Target, the HTH-type transcriptional repressor YtrA from Bacteroidales: MNFKDGLPIYIQIAERLSDEILAGHYVADMRVPGIREYAALLEVNVNTAVKAFDQLASCGILYNKRGLGYFVANEAKTLILETRRKNFFENDVPEFFKQIRLLAITPEELEKIFDQYLP

Starting binder, a nanobody: QVQLQESGGGLVQPGGSLRLSCAASGSVSNIVAMGWYRQTPGNQRELVATISRSGITDYADSLKGRFTISRENAENTVYLQMNSLKPEDTAIYYCKYLVRAKNSRLEGYWGQGTQVTVSS

Computed backbone of the complex, before any changes:
């Protein structure tokens, strides 16, 4: 797995597993790969994978059954998308409009962009 | 503490409709998502539908098209519209609220359940 600079590796692992859940590779109440297995698959340190799984469990995306591993929560898809929407509005939108101001992009240009990308 | 109360259950004939509602008593903040679940005797509770604060929905595949989840933001009330009801929809229906605690963990609160019986 290729990782981006500037973003903690464990967050990128959590995002990858979340993408696999959104794609339907793991459905509600299904067991996901064990931490050691997933770390080996992605060629990452086991402790980093532990941190990623802990993050997903804390966010309600996975749940742990002691001795049995981690399972997809029923609410996982909804929580993944809600979290991504929150991050988009808190971080991406402000940066986008900062660039809009710096580049003097007009509202008319923005409307044209919306028509092109969100038909 | 969050206390949840479902209403709208009851006896209905096949093909009929019911609308369930769930309201929280007391002050409720930091609700991230709400949902409906159902349980038949001897089985685990199963997902029916979920809805996020921003309105993102997810449905159990077998129920999509017949059931619609919605919410009222001002009062933190969640609804389940059930159409074209079948005998196999007979179950206790529970609402669940997911709340973000001070430690940033999500905590789930369940209602007491409401019986839905679909019978001729």
């Amino acid at each position: 797995m290729n990782f981006k600079d500037g973003l903690p590796i464990y967050i990128q692992i959590a995002e990858r597993l979340s993408d696999e859940i959104l794609a339907g590779h793991y459905v509600a109440d299904m067991r996901v790969p064990g931490i050691r297995e997933y770390a080996a698959l992605l060629e990452v340190n086991v402790n980093t994978a532990v941190k990623a799984f802990d993050q997903l469990a804390s966010c309600g995306i996975l749940y742990n059954k002691r001795g049995l591993g981690y399972f997809v929560a029923n609410e996982a898809k909804t929580l993944i998308l809600e979290t991504r929407r929150k991050n988009f509005f808190e971080n991406d939108v402000p940066e986008f409009f900062k660039q809009i101001r710096l580049l003097a992009i007009t509202p008319e240009e923005l409307e044209k962009i919306f028509d092109q990308y969100l038909p | 503490q969050v206390q949840l109360q479902e209403s709208g259950g009851g006896l209905v004939q096949p093909g009929g409709s019911l609308r369930l509602s769930c309201a929280a008593s007391g002050s409720v903040s930091n609700i991230v998502a709400m949902g409906w679940y159902r349980q038949t005797p001897g089985n685990q509770r199963e997902l029916v539908a979920t809805i996020s604060r921003s309105g993102i929905t997810d449905y159990a595949d077998s129920l999509k098209g017949r059931f619609t989840i919605s919410r009222e933001n001002a009062e933190n009330t969640v609804y389940l519209q059930m159409n074209s009801l079948k005998p196999e929809d007979t179950a206790i229906y529970y609402c669940k609220y997911l709340v973000r605690a001070k430690n940033s963990r999500l905590e789930g609160y369940w209602g007491q359940g409401t019986q839905v019986t679909v019978s001729s």

The site on YtrA is mostly helical. It comprises Ser58, Cys59 and Gly60, along with Asn74 and a helical stretch presenting Glu75, Thr78, Leu79, Leu81, Glu82, Thr83, Arg85 and Lys86. Every structure and outcome here is a computational prediction, and none comes from an assay. Residues are numbered sequentially along each chain, without an antibody numbering scheme. All mutations are in the binder, and each step starts from the incumbent, the best design so far.

The first step combines Arg53Tyr, Val99Ile and Arg105Gln, and is likely to benefit binding. Position 53 in CDR2 only grazes target Glu82, before and after. In CDR3, position 99 has no lasting contact and position 105 just brushes target Ser58. The contacts do not explain the gain or single out a mutation. All three are carried forward.

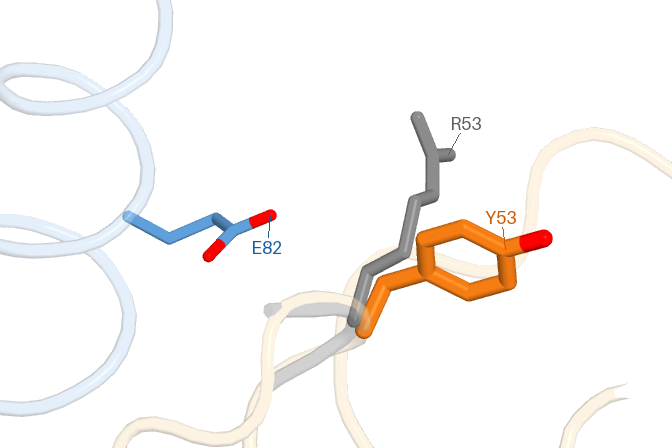
Arg53Tyr near target Glu82, with the old side chain in gray, the new one in orange and target residues in blue. In every panel, a dashed line is a polar contact in that particular model; some don't hold up in repeat predictions, and the text doesn't count them.

Introducing Val32Ile, Lys96Arg and Leu98Phe is predicted to impair binding severely. Position 32 in CDR1 stays marginal. In CDR3, Arg96 keeps the salt bridge to target Glu75 but loses the lysine's packing against it, while Phe98 lacks the leucine's contact with target Leu79. The nanobody shifts, and its Tyr37, Thr50 and Asp58 lose packing on target Asn74, Glu75 and Lys77, respectively. The larger side chains may fit poorly together, so the incumbent stays.

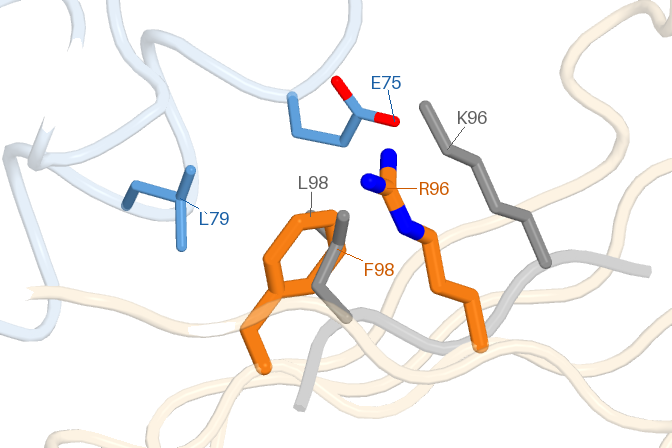
Leu98Phe and Lys96Arg with target Glu75 and Leu79.

The CDR2 set Ser52Pro, Ile56Val and Thr57Val is, in modelled binding, a long way behind the incumbent. Binder Ser52 hydrogen-bonds to target Glu82, Ile56 lies against target Leu81 and Arg85, and Thr57 grazes target Thr78. Proline has no hydroxyl to donate a hydrogen bond, and valine reaches less far than isoleucine. Either could matter, but the variant has no reliable placement on the target from which to judge.

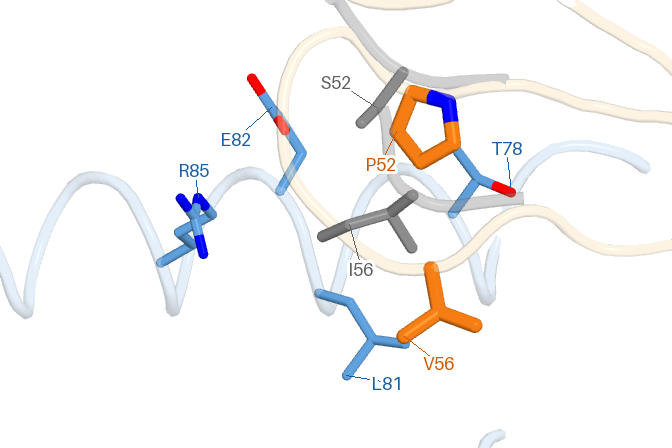
Ile56Val and Ser52Pro, with the variant laid onto the earlier design's pose, near target Thr78, Leu81, Glu82 and Arg85.

Arg100Ser in CDR3 is likely detrimental relative to the incumbent. The arginine only skims target Ser58, and the serine makes no persistent contact. A long side chain may be useful here, but so faint a contact says little about why. Arginine is retained.

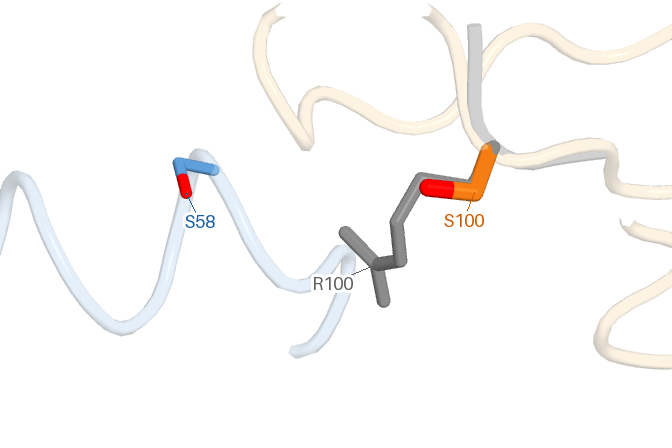
Arg100Ser near target Ser58.

Placing Ile56Trp in CDR2 is expected to weaken binding. Isoleucine rests on both Leu81 and Arg85 of the target, whereas tryptophan keeps only Leu81. Binder Asp58 also comes away from target Lys77. The broad, rigid ring apparently suits this surface less well than a branched aliphatic group, and it is not kept.

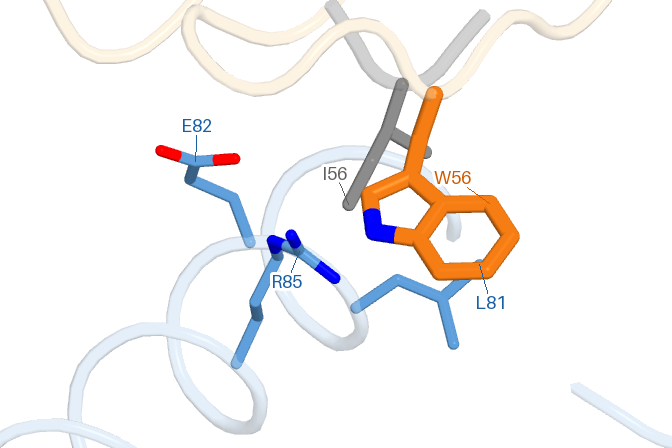
Ile56Trp with target Leu81, Glu82 and Arg85.

In terms of predicted binding, Ser54Gly is a major setback. This CDR2 serine hydrogen-bonds to target Glu82, and with glycine no convincing complex emerges. Glycine removes the hydroxyl and allows the backbone more freedom. Since it is the only mutation, the loss belongs to this position, plausibly through both effects. The serine stays.

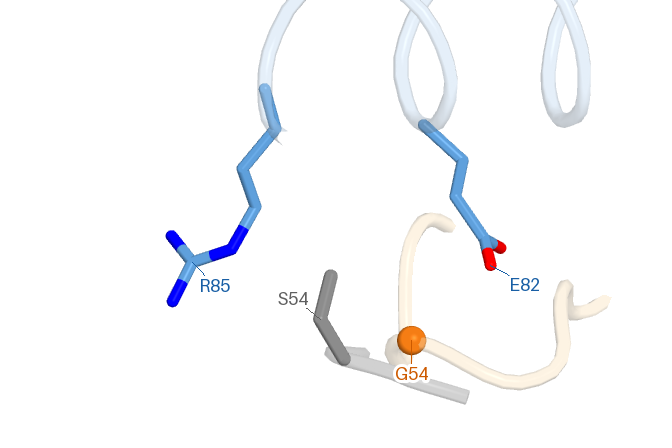
Ser54Gly near target Glu82 and Arg85.

Together, Thr50Leu, Ser104Gly and Leu106Val are likely to help binding. In CDR2, Leu50 gives up the threonine's hydrogen bond and packing with target Thr78 but still lies against Glu75. In CDR3, position 104 remains peripheral. Val106 loses target Leu79, keeps Cys59 and forms a backbone-to-backbone hydrogen bond with Ser58. Elsewhere, binder Val32 now packs against target Leu79 and Ser54 bonds to target Arg85, although Asp58 leaves target Lys77.

The smaller valine may let the loop settle closer, but no mutation is tested separately. All three enter the incumbent.

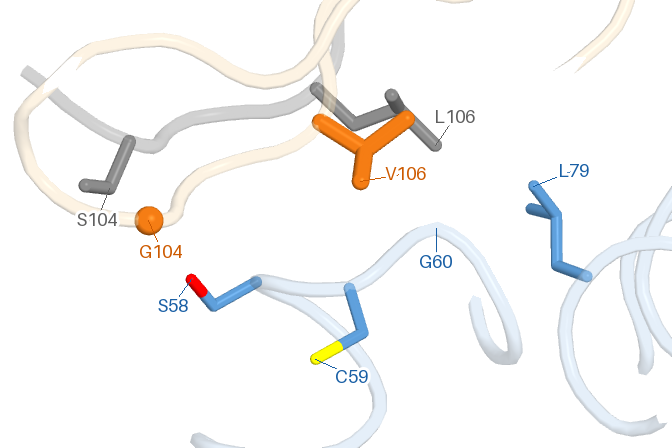
Leu106Val and Ser104Gly with target Ser58, Cys59, Gly60 and Leu79.

When introduced together, Leu50Ser, Ser52His and Gly104His sharply impair predicted binding. They shorten the side chain resting on target Glu75, replace the hydroxyl bonded to target Glu82 with a ring, and add bulk near target Ser58. The variant cannot be positioned with confidence, so lost packing and crowding remain conjectures. The set is dropped.

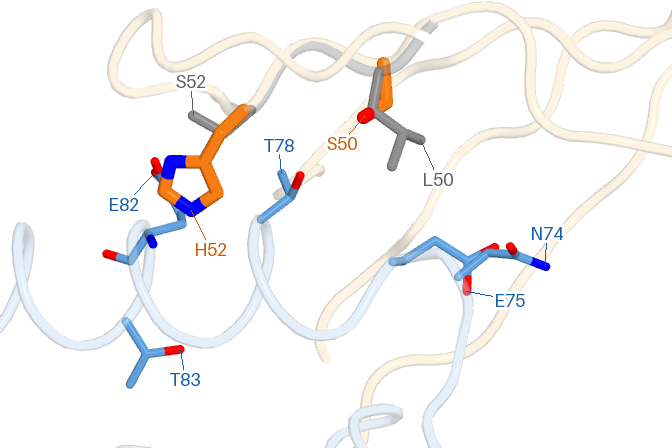
Ser52His and Leu50Ser, with the variant laid onto the earlier design's pose, near target Asn74, Glu75, Thr78, Glu82 and Thr83.

The combination of Ala33Val, Leu98Pro and Lys102Arg falls behind the incumbent in computed binding. In CDR1, Val33 packs against target Glu75, Thr78 and Leu79, where alanine hardly reached the latter two. In CDR3, Pro98 surrenders the leucine's packing on target Glu75 and Leu79, and position 102 stays off the interface. Binder Tyr37, Ile56 and Val106 gain contacts, but the hydrogen bonds from Ser54 to target Arg85 and from Val106 to target Ser58 disappear. The gains seem not to cover the losses, and the incumbent stands.

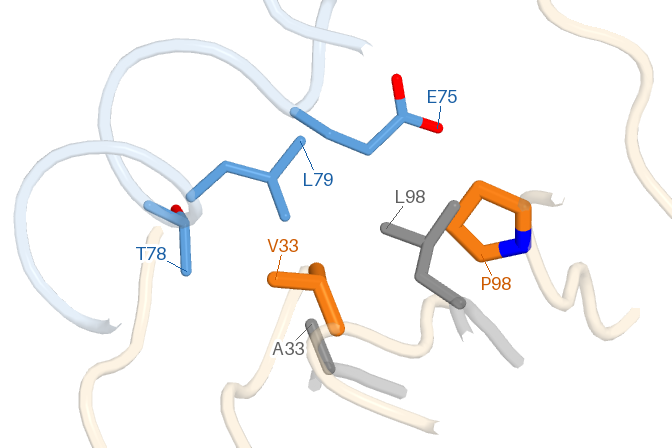
Ala33Val and Leu98Pro with target Glu75, Thr78 and Leu79.

Ala33Val by itself is likely beneficial relative to the incumbent. Its added methyl groups turn a glancing approach to target Thr78 and Leu79 into real packing, presumably filling a small nonpolar gap. It is carried forward. This also suggests that the previous loss came from the accompanying mutations, more probably Leu98Pro, which sits at the interface.

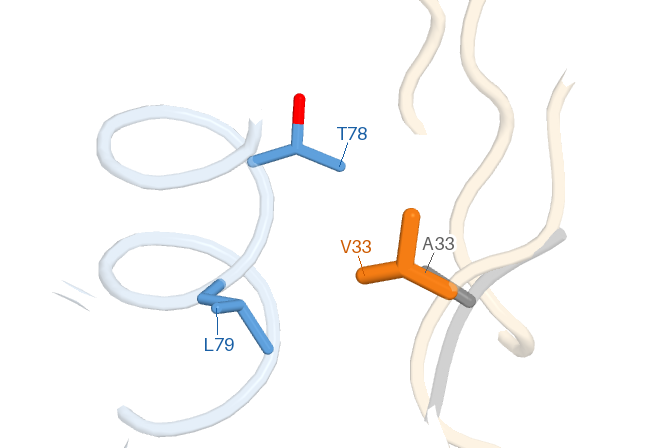
Ala33Val with target Thr78 and Leu79.

Introducing Leu50Tyr in CDR2 is predicted to damage binding greatly. Leucine packs only on target Glu75, while tyrosine lies against Asn74, Glu75 and Thr78 and hydrogen-bonds to the Asn74 backbone. These contacts do not account for the result. The ring may be awkward to accommodate, and a design can evidently touch more of the target yet fare worse. Leucine remains.

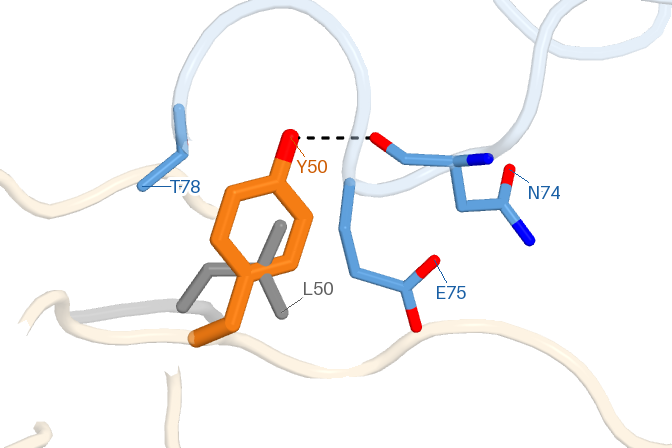
Leu50Tyr with target Asn74, Glu75 and Thr78.

For modelled binding, Asn30Gln, Ser52Tyr and Lys96His together are a large step backward. Binder Asn30 in CDR1 barely reaches target Lys86, but the other two positions engage the target's glutamates. Tyrosine is far bulkier than the serine at Glu82, and histidine, shorter than lysine and mostly uncharged, is a poor salt-bridge partner for Glu75. No dependable pose is found, so the blame cannot be divided. None is kept.

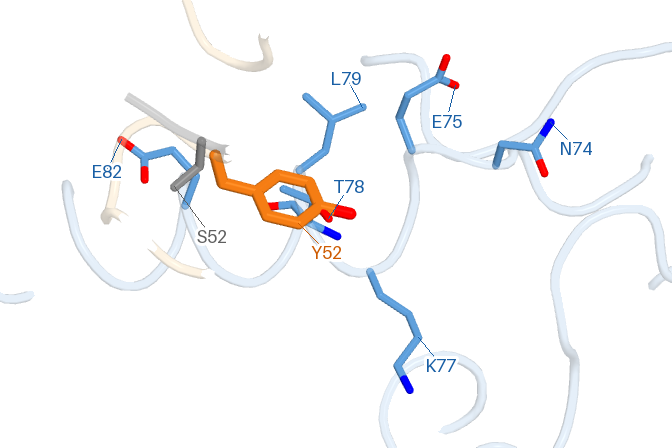
Ser52Tyr, with the variant laid onto the earlier design's pose, near target Asn74, Glu75, Lys77, Thr78, Leu79 and Glu82.

Ser52Pro alone is likely to hurt binding. Proline packs on target Thr78 and Glu82 but cannot reproduce the serine's hydrogen bond to Glu82. The backbone of binder Gly55 picks up a bond to that glutamate, while Val32 loses target Glu82, Ser54 loses target Arg85 and Ile56 loses target Leu81. Every variant lacking Ser52 has fared worse, which fits a need for a small hydrogen-bond donor, and the serine stays.

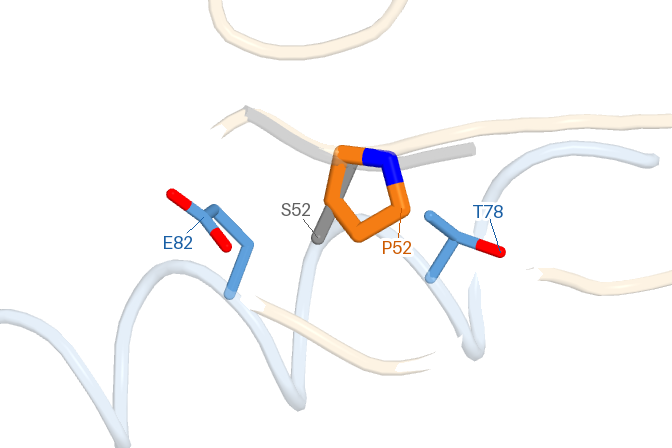
Ser52Pro with target Thr78 and Glu82.

Adding Val32Arg, Leu98Pro and Gln105Arg is expected to impair binding heavily. Arg32 loses the valine's packing on target Leu79 and Glu82, and Pro98 has no stable contact. Arg105 reaches target Ala57 and hydrogen-bonds to Tyr70. Among other rearrangements, binder Arg100 trades a hydrogen bond with target Thr83 for one with the Ser58 backbone, and Val106 loses its own bond to Ser58. New peripheral contacts probably cannot repay the loss of nonpolar packing around target Leu79. The incumbent is unchanged.

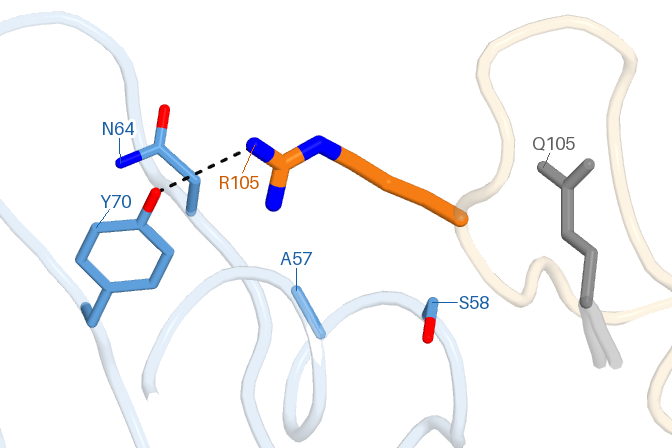
Gln105Arg, with the old binder laid onto the new pose, near target Ala57, Ser58, Asn64 and Tyr70.

In predicted binding, Arg100Tyr is neither a clear gain nor a clear loss. In the incumbent, this CDR3 arginine hydrogen-bonds to target Thr83 but sits near the like charge of target Lys86. Tyrosine keeps the bond and removes that charge, to no evident advantage. Given the earlier serine result, reach may matter more than charge here. Arginine stays.

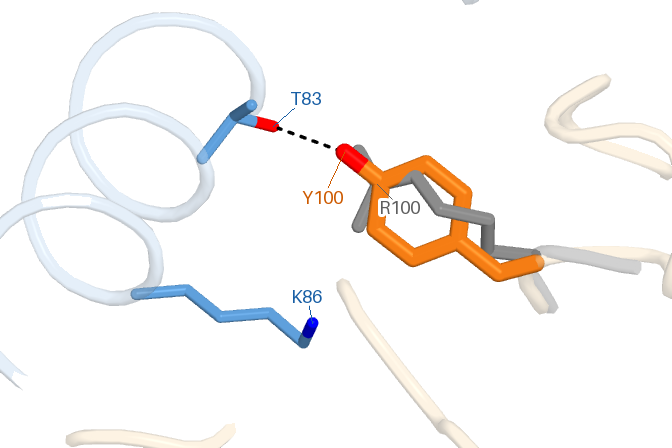
Arg100Tyr with target Thr83 and Lys86.

Ser54Gln, Leu98Met and Val106Trp together are likely to be strongly detrimental. Gln54 engages target Glu82 extensively but loses the serine's bond to Arg85. Met98 keeps the packing on target Glu75 and Leu79. Trp106 lies against target Cys59 and Leu79 and bonds to the Cys59 backbone, but loses the backbone pairing with Ser58. Binder Val32 also leaves target Leu79, and Arg100 leaves target Thr83. The larger side chains may displace their neighbours, though none can be blamed individually.

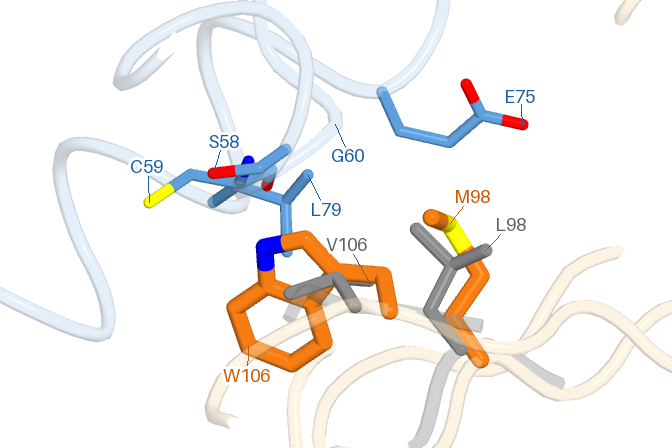
Val106Trp and Leu98Met with target Ser58, Cys59, Gly60, Glu75 and Leu79.

The best design overall carries Ala33Val, Thr50Leu, Arg53Tyr, Val99Ile, Ser104Gly, Arg105Gln and Leu106Val. It is predicted to bind far better than the starting nanobody, with a confidently modelled interface.

Its sequence is: QVQLQESGGGLVQPGGSLRLSCAASGSVSNIVVMGWYRQTPGNQRELVALISYSGITDYADSLKGRFTISRENAENTVYLQMNSLKPEDTAIYYCKYLIRAKNGQVEGYWGQGTQVTVSS

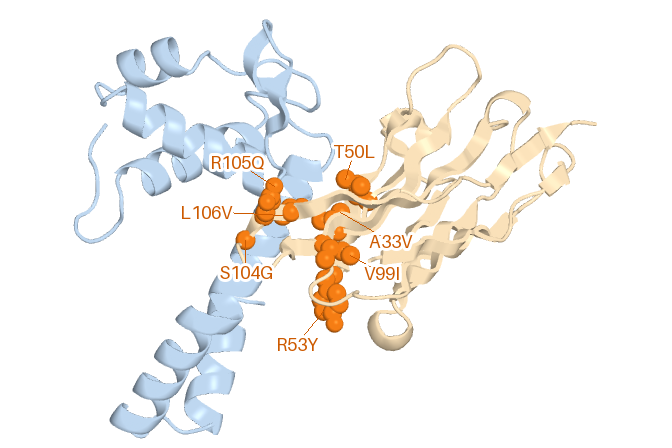
The whole final complex, with the target in pale blue, the binder in pale orange and the side chains that differ from the start as orange spheres.

For this site on YtrA, the predictions favor polar partners for the two glutamates and compact nonpolar packing between them. Target Glu82 is best served by small hydroxyl side chains at binder positions 52 and 54, with Ser54 also reaching target Arg85. Target Glu75 takes a salt bridge from Lys96, a hydrogen bond from framework Tyr37 and packing from Leu50. Binder Val32, Val33 and Leu98 cover target Leu79, with Val33 also meeting Thr78, and Ile56 rests on target Leu81. At the edges, the models favor a long hydrogen-bonding residue at position 100 for target Thr83, and valine at 106, whose backbone pairs with target Ser58.

They argue against aromatic bulk at positions 50 and 56, proline at 52 and glycine at 54. On weaker evidence, drawn from grouped mutations, they also discourage replacing Val32, Lys96 or Leu98, or putting large rings at 52 or 106. Where a side chain is enlarged, the predictions favor a modest increase into an available gap, as at position 33, that leaves the neighbouring hydrogen bonds intact.